The starting design is a 63-residue helical minibinder that rests its first two helices against oligoribonuclease from Arabidopsis thaliana. Every structure and binding change here is computed by a model, not measured.

Target: MNKLSNAFSVLAFADEDAPMASSSSTGKQEESVNGSLEDGDYKQPLVWIDLEMTGLNVEVDRILEIACIITNGDLTQSVEGPDLVVRQTKDCLDKMDDWCQTHHGASGLTKKVLLSAITEREAEQKVIEFVKKHVGSGNPLLAGNSVYVDFLFLKKYMPELAALFPHILVDVSSVKALCARWFPIERRKAPAKKNNHRAMDDIRESIKELKYYKKTIFKARR

Starting binder: MPTEKGRNLALLASKYGLSPDNEEDRKMAELTVKLMKKDGLTKEEIKELAEEYGVDVLYEFIK

Co-folded model of the target and the binder:
Amino acid sequence: MNKLSNAFSVLAFADEDAPMASSSSTGKQEESVNGSLEDGDYKQPLVWIDLEMTGLNVEVDRILEIACIITNGDLTQSVEGPDLVVRQTKDCLDKMDDWCQTHHGASGLTKKVLLSAITEREAEQKVIEFVKKHVGSGNPLLAGNSVYVDFLFLKKYMPELAALFPHILVDVSSVKALCARWFPIERRKAPAKKNNHRAMDDIRESIKELKYYKKTIFKARR
Amino acid sequence: MPTEKGRNLALLASKYGLSPDNEEDRKMAELTVKLMKKDGLTKEEIKELAEEYGVDVLYEFIK
């Protein structure tokens, strides 16, 4: 048995909650709940997570926001989940380097963190409940942009959530790197990011980018 | 070869999606390049990081 924390060995899965968000672009909440994960590609779900953090060093940095979207493997259906600002102390936020202090100050996240009543554990539980509700019989893979960093933070600070995922990651930054090497013209035409300083918007942009690569540089199914 | 600090700055800029169309993001991109230069990265190394991490807004500040 791996000697990692007991969190992996004793993880409890939360039961279903109402879907956090079905965006209008994907339809209504009933559409996200209509068992869309019961057929074909729905059994290969991607769980997209984006974290905002005080920095990149998992040994000292903390989670400030977590957002989640679930898609099927074909990227033709999605359901938007929670976007939760996690409470952290002023001391914790004051230890951020200048880059992170400037960025999170400008986006308004620092103030929201100080005002949040949501703990790391509560945020973890809400995301687990959302994932379990929509992943049904599927075997989810964690997806995102440079998501290996997010996974390190999840394993340390939200270990029950992290335990839902195998170590095979769907990282858009890896596809981007290959596109740049093999299809440089198509890489330059990839959708530009629209920075709204929101974790949920970053996930939507990552999904849009992966759809672009799927359409543009992967062989179409016949 | 880029330093670890330079790579971490590029990763932050990429992960937080700095956009050329957002004035605060342009200020962050300028800060990012300034910090990379202070850490000893050459213009070519900064360009390599911008390409690798897909942070095109940095180009405006490294020439």
């Amino acid at each position: 048995m791996n000697k990692l924390s007991n969190a992996f060995s004793v993880l409890a899965f939360a039961d279903e909650d109402a879907p956090m968000a079905s965006s209008s672009s994907t339809g209504k909440q009933e559409e996200s709940v209509n068992g869309s994960l019961e057929d074909g590609d729905y059994k290969q779900p991607l769980v997209w997570i984006d974290l905002e953090m005080t920095g990149l060093n998992v040994e000292v940095d903390r989670i400030l926001e977590i957002a989640c979207i679930i898609t099927n493997g074909d990227l033709t259906q999605s359901v938007e989940g929670p976007d939760l600002v996690v409470r952290q102390t002023k001391d914790c936020l004051d230890k951020m380097d200048d880059w992170c202090q400037t960025h999170h100050g400008a986006s308004g996240l620092t103030k929201k963190v100080l005002l949040s009543a949501i703990t790391e554990r509560e945020a973890e539980q809400k995301v687990i409940e959302f994932v379990k509700k929509h992943v049904g019989s599927g075997n989810p893979l964690l997806a995102g942009n440079s998501v290996y960093v997010d996974f390190l933070f999840l394993k340390k600070y939200m270990p029950e959530l992290a335990a839902l995922f195998p170590h095979i990651l769907v990282d858009v930054s890896s596809v981007k790197a290959l596109c740049a090497r093999w299809f440089p013209i198509e890489r330059r035409k990839a959708p530009a990011k629209k920075n709204n300083h929101r974790a949920m918007d970053d996930i939507r942009e990552s999904i849009k980018e992966l759809k672009y690569y799927k359409k543009t540089i992967f062989k179409a199914r016949r | 070869m880029p330093t670890e600090k330079g790579r971490n700055l590029a990763l932050l800029a990429s992960k937080y999606g700095l956009s050329p169309d957002n004035e605060e993001d342009r200020k962050m991109a300028e800060l990012t390049v300034k910090l990379m230069k202070k850490d000893g990265l050459t213009k070519e190394e900064i360009k390599e990081l911008a390409e690798e991490y897909g942070v095109d807004v940095l180009y405006e500040f490294i020439k």

On helix 1, binder Leu12 lies against target Leu56, Trp99 and Cys100, Lys15 forms salt bridges with target Asp50 and Asp150, and Tyr16 nestles by target Glu52 and His103. From helix 2, binder Met28, Leu31 and Thr32 gather around target Trp99.

## Loop position 19

What does S19W do to binding? Predicted strength probably decreases. Binder Ser19 hydrogen-bonds to the backbone of target Lys193, whereas tryptophan leans on target Ala192 and Lys193. The added surface may not repay the lost bond.

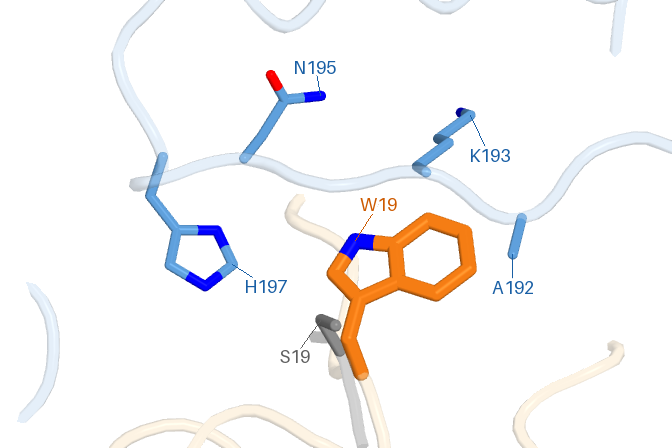
S19W beside target Ala192 and Lys193, with the old side chain gray, the new one orange and target residues blue. Dashes in these pictures mark polar contacts in a single prediction; some don't hold up in repeat predictions, and the text doesn't count them.

## Positions 9, 11 and 32

Would you expect L9Q/L11A/T32W to loosen the hold? Yes, the modelled hold loosens greatly. Binder Leu9 and Thr32 normally meet target Trp99, and Leu11 meets target Leu56. This candidate cannot be placed reliably, so no single mutation can be blamed.

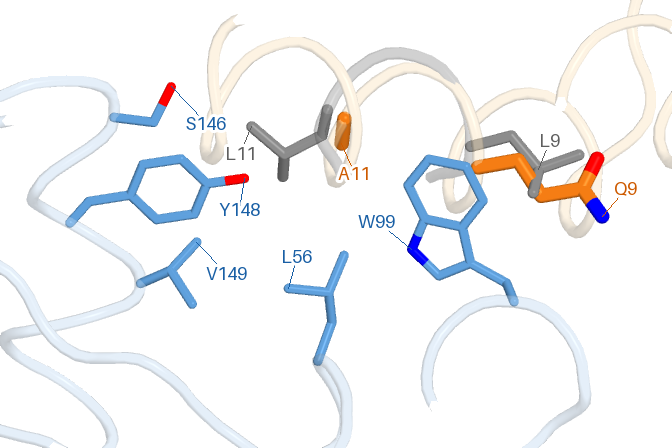
L11A and L9Q near target Leu56 and Trp99.

## Three tyrosines

Is there any benefit from L12Y/K15Y/G17Y? Neither benefit nor harm is predicted. The binder shifts and loses Lys15's salt bridges, but Tyr12, Tyr15 and Tyr17 hydrogen-bond to target Asp97, Asp150 and Arg187, respectively. Gains and losses may cancel, and the starting design remains the current lead.

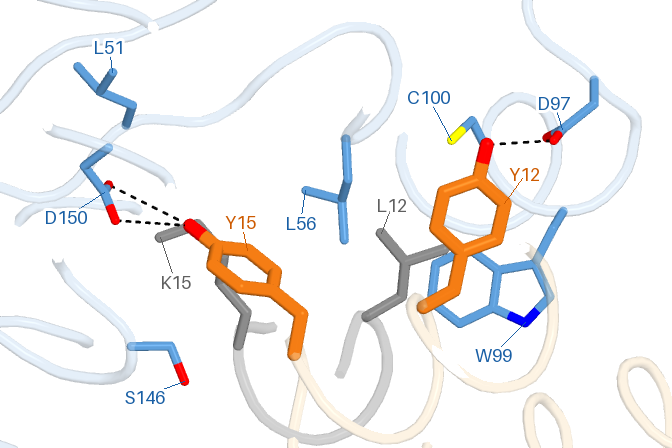
K15Y and L12Y among target Leu56, Asp97, Trp99 and Asp150.

## A ring at 12

How does L12F affect binding? Computed strength decreases. Phenylalanine keeps leucine's partners and reaches target Gly55, but binder Lys15 and Tyr16 lose contacts with target Met53. The larger ring may unsettle its neighbours on helix 1.

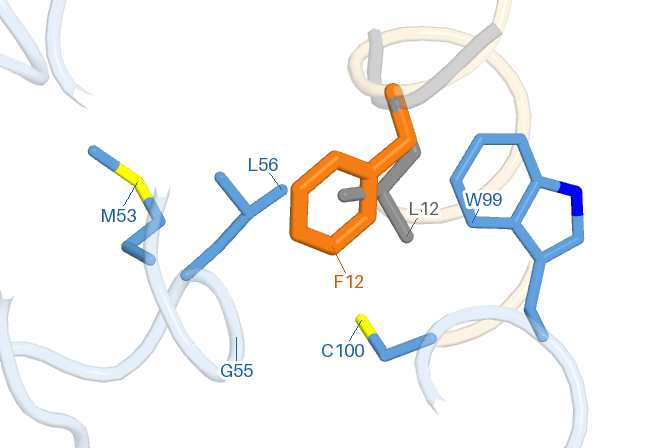
L12F beside target Met53, Gly55, Leu56 and Trp99.

## A ring and two acids

Should L12F/S19D/G54E weaken the grip? Yes, the predicted grip weakens. Binder Glu54, in a loop, pairs with target Arg187, but Asp19 gives up serine's bond to target Lys193. The contacts with target Met53 also go, as with L12F alone.

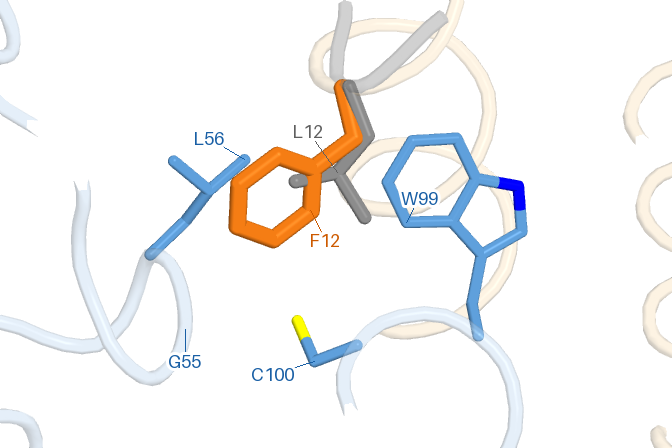
L12F with target Gly55, Leu56, Trp99 and Cys100.

## Serine at 25

Does D25S bring any benefit? Yes, a predicted one, and this candidate becomes the current lead. Neither residue at this helix 2 position touches the target steadily. Binder Leu31 picks up target Thr102, but the contacts leave the gain largely unexplained.

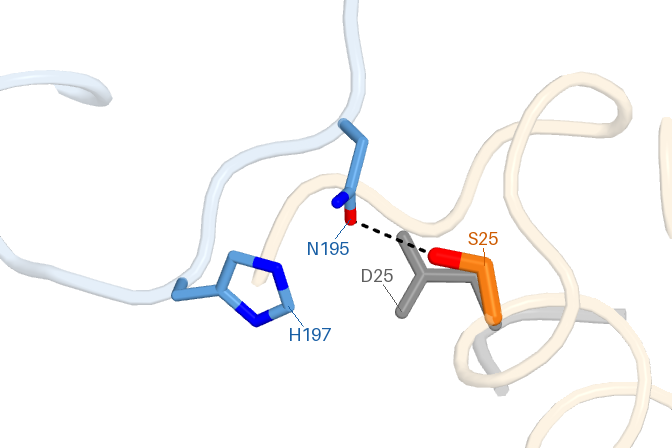
D25S near target Asn195 and His197.

## Positions 24, 25 and 54

What is the impact of E24F/S25D/G54I? Predicted binding strengthens, making this the current lead, with aspartate restored at 25.

In a shifted pose, binder Phe24 trades glutamate's hydrogen bond for packing against target His103, Ala106 and His197. Ile54 covers target Lys176, Ala177 and Arg187, where glycine offered almost nothing. Binder Asp25 bonds to target Asn195, and Asp56 pairs with target Arg187. Added nonpolar contact plausibly helps, though these mutations arrive together.

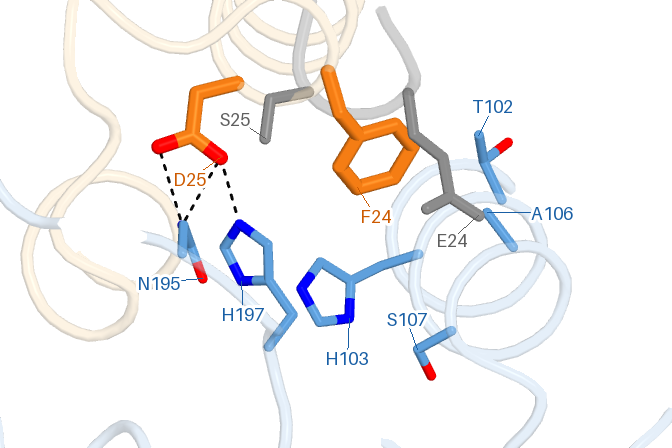
E24F and S25D near target His103, Ala106, Asn195 and His197.

## Positions 2, 25 and 54

Would P2L/D25S/I54E loosen the hold? Yes, the computed hold loosens. Binder position 2 has no steady partner either way, while Ser25 bonds to target Asn196 instead of Asn195 as the pose moves. Glu54 pairs with target Arg187, but binder Asp56 stops doing so, suggesting one salt bridge merely replaces another.

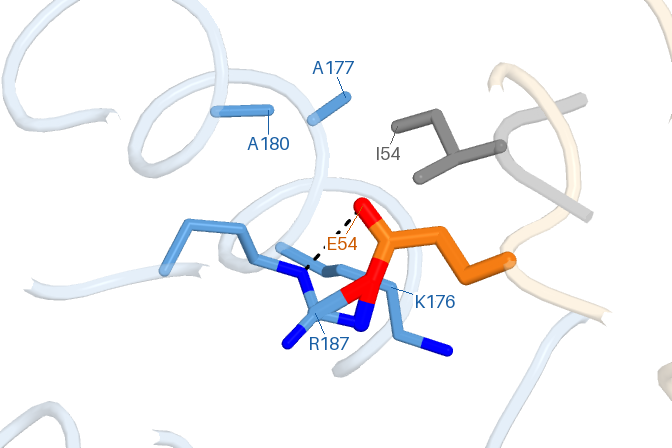
I54E beside target Lys176, Ala177 and Arg187.

## Positions 12 and 54

Is anything gained from L12F/I54E? No, the pair is a predicted liability. Binder Phe12 adds target Met53, Gly55 and Cys100 to leucine's partners, while Glu54 sheds isoleucine's packing and takes over Asp56's salt bridge. Broader contact at 12 apparently does not compensate.

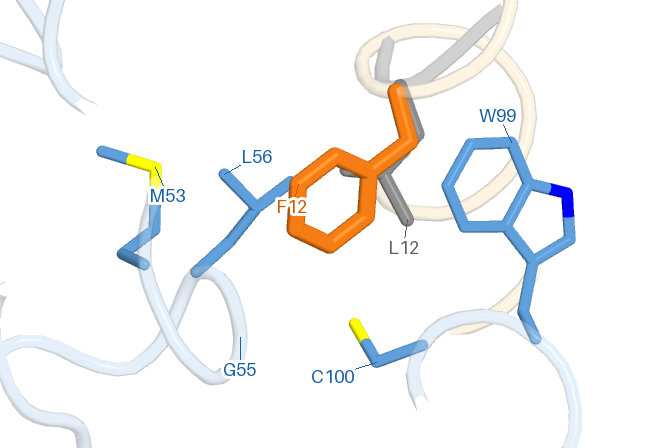
L12F among target Met53, Gly55, Leu56, Trp99 and Cys100.

## Positions 15 and 28

How does binding respond to K15N/M28I? Predicted strength falls sharply, with no dependable pose. Asparagine lacks the charge and reach that binder Lys15 brings to target Asp50 and Asp150. Branched isoleucine may also fit target Trp99, Thr102 and His103 less well than flexible methionine.

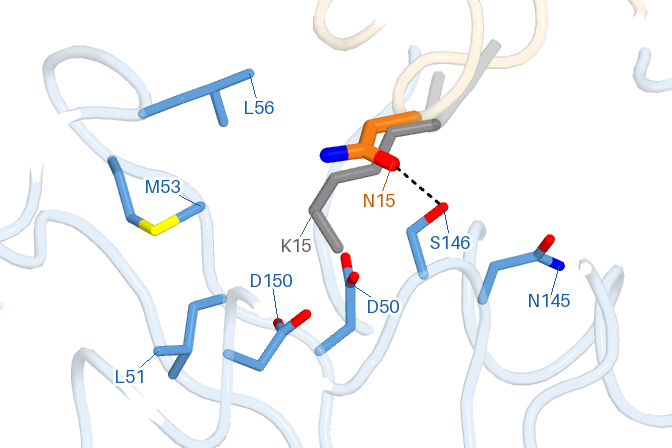
K15N near target Asp50, Asn145 and Asp150.

## Positions 15, 24 and 31

Do you expect K15R/F24S/L31E to slacken the grip? Yes, the modelled grip slackens greatly. Binder Arg15 keeps the salt bridges in an altered pose, but Ser24 loses phenylalanine's packing, and Glu31 leaves target Thr102 and only grazes Trp99. Charge pairing alone seems insufficient.

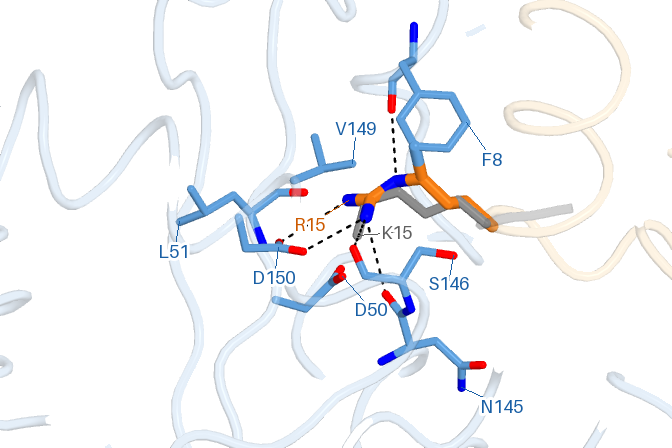
K15R with target Phe8, Asp50 and Asp150.

## Position 53

Does Y53F help? No, it is a severe predicted liability, leaving the binder's placement uncertain. Binder Tyr53, on helix 3, has no lasting target contact, so the interface offers no explanation. Its hydroxyl might support the binder's own fold.

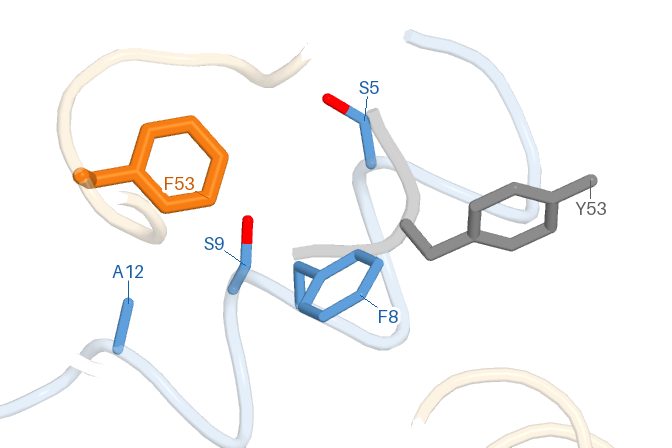
Y53F, with the old binder laid onto the new pose, near target Ser5, Phe8, Ser9 and Ala12.

## Positions 12, 16 and 22

What happens to binding with L12M/Y16L/N22P? Computed strength drops steeply. Binder Met12 and Pro22 keep their predecessors' contacts, but Leu16 cannot make tyrosine's hydrogen bond to target Glu52. The pose also shifts, costing helix 2 contacts with target Trp99 and Thr102. Either loss could contribute.

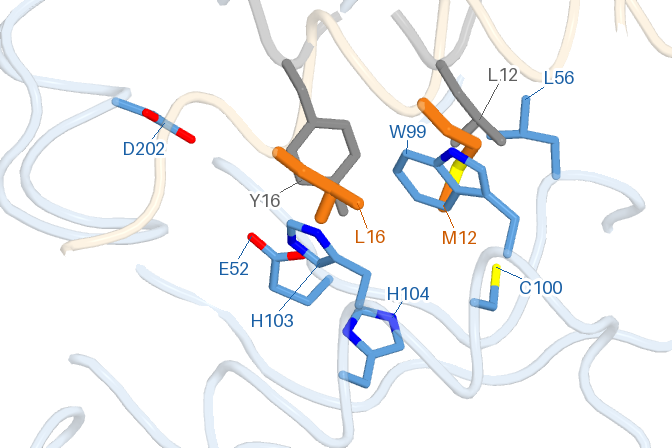
Y16L and L12M among target Glu52, Leu56, Trp99 and His103.

## Tyrosine at 31

Would L31Y loosen the hold? No, the predicted hold is about the same, and the current lead stays. Like binder Leu31, tyrosine rests on target Thr102, and it also reaches target Asp98. This spot seems to accept bulk without rewarding it.

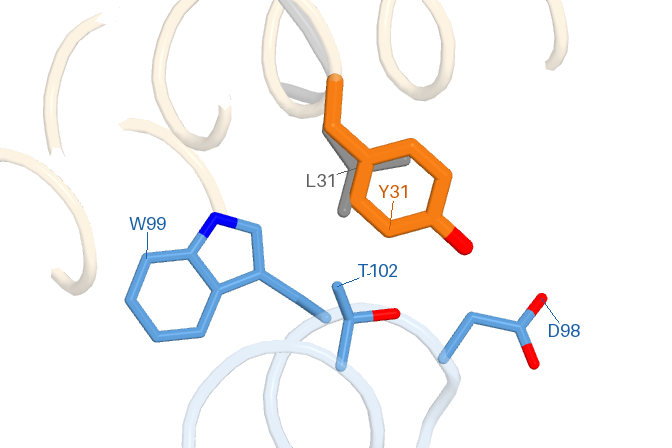
L31Y beside target Asp98, Trp99 and Thr102.

## Positions 12 and 15

Is there an advantage in L12I/K15Q? None, and the predicted cost is large. Binder Ile12 leaves target Leu56, and neutral Gln15 abandons the aspartates for the target's N-terminal stretch, including Asn2 and Lys3. New hydrogen bonds in this displaced pose apparently cannot replace the original anchoring.

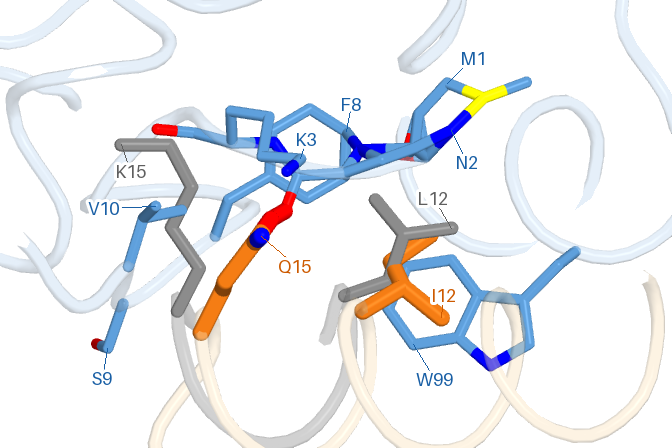
K15Q and L12I near target Asn2, Lys3, Phe8 and Trp99.

## Glutamate at 54

What does I54E do by itself? Modelled binding weakens slightly. Binder Glu54 still touches target Lys176 and pairs with Arg187, but contact with target Ala177 disappears, as does binder Asp56's salt bridge. Isoleucine may suit because it covers the carbon stems of these basic residues while leaving the charge pairing to Asp56.

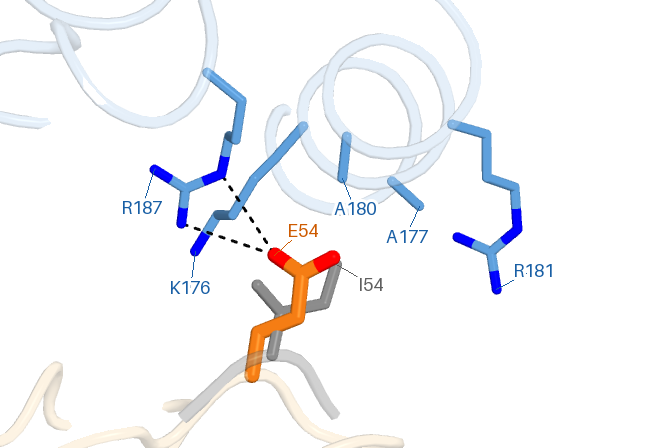
I54E with target Lys176, Ala177 and Arg187.

## Loop positions 17 and 20

Should G17N/P20K loosen the hold? No, the predicted hold tightens, and both mutations join the current lead. Binder Gly17 only brushes target Lys193, whereas Asn17 hydrogen-bonds to target Lys176. Lys20, like proline, finds no steady partner. The new bond may help, but so might a loop freed of proline's constraint.

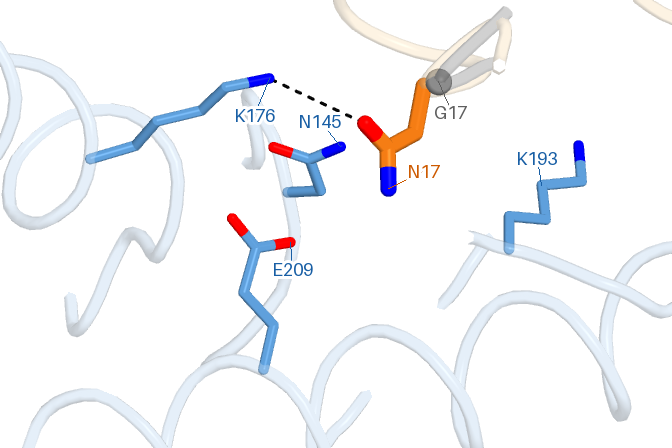
G17N near target Asn145, Lys176 and Lys193.

## Asparagine at 35

Any benefit from L35N? The prediction shows no benefit and no harm, so leucine stays. Binder Leu35 lies against target Asp98 and Trp99, while asparagine hydrogen-bonds to that aspartate, seemingly an even exchange.

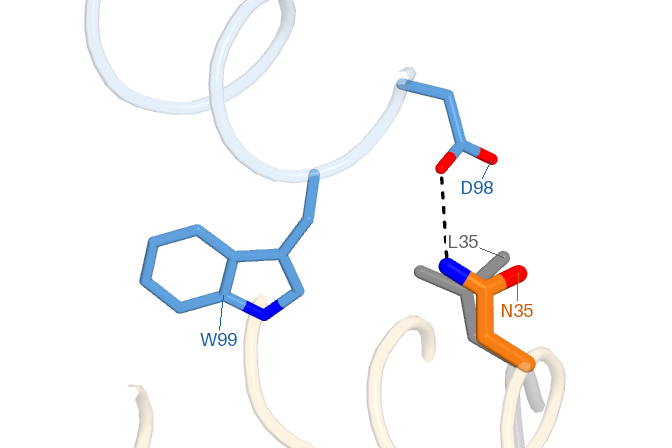
L35N beside target Asp98 and Trp99.

## What this target wants

The best design carries G17N/P20K/E24F/G54I and is predicted to bind far better than the start, with a confidently modelled interface.

Final binder: MPTEKGRNLALLASKYNLSKDNEFDRKMAELTVKLMKKDGLTKEEIKELAEEYIVDVLYEFIK

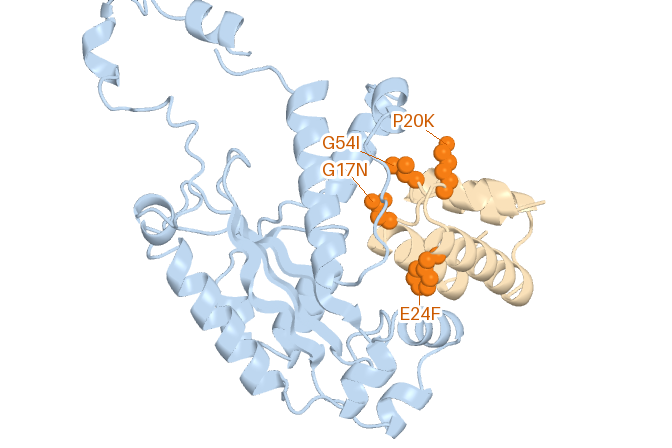
The final complex, with the target pale blue, the binder pale orange and side chains that differ from the start as orange spheres.

On binder helix 1, the predictions favor leucines at 9, 11 and 12 against target Leu56 and Trp99, lysine at 15 reaching target Asp50 and Asp150, and tyrosine at 16 bonding to target Glu52. On helix 2, they favor keeping Met28 and Thr32 at target Trp99, with an aromatic ring at 24 by target His103 and Ala106. Binder positions 31 and 35 are more forgiving. In the loops, the favored combination has a hydrogen-bonding side chain at 17 for target Lys176 and a nonpolar one at 54, leaving binder Asp56 to pair with target Arg187.

The predictions discourage phenylalanine at binder positions 12 and 53 and, mildly, glutamate in place of Ile54. Replacing binder Lys15 looks risky, though it is never changed alone: only the candidate with tyrosine there, alongside other new hydrogen bonds, holds its ground.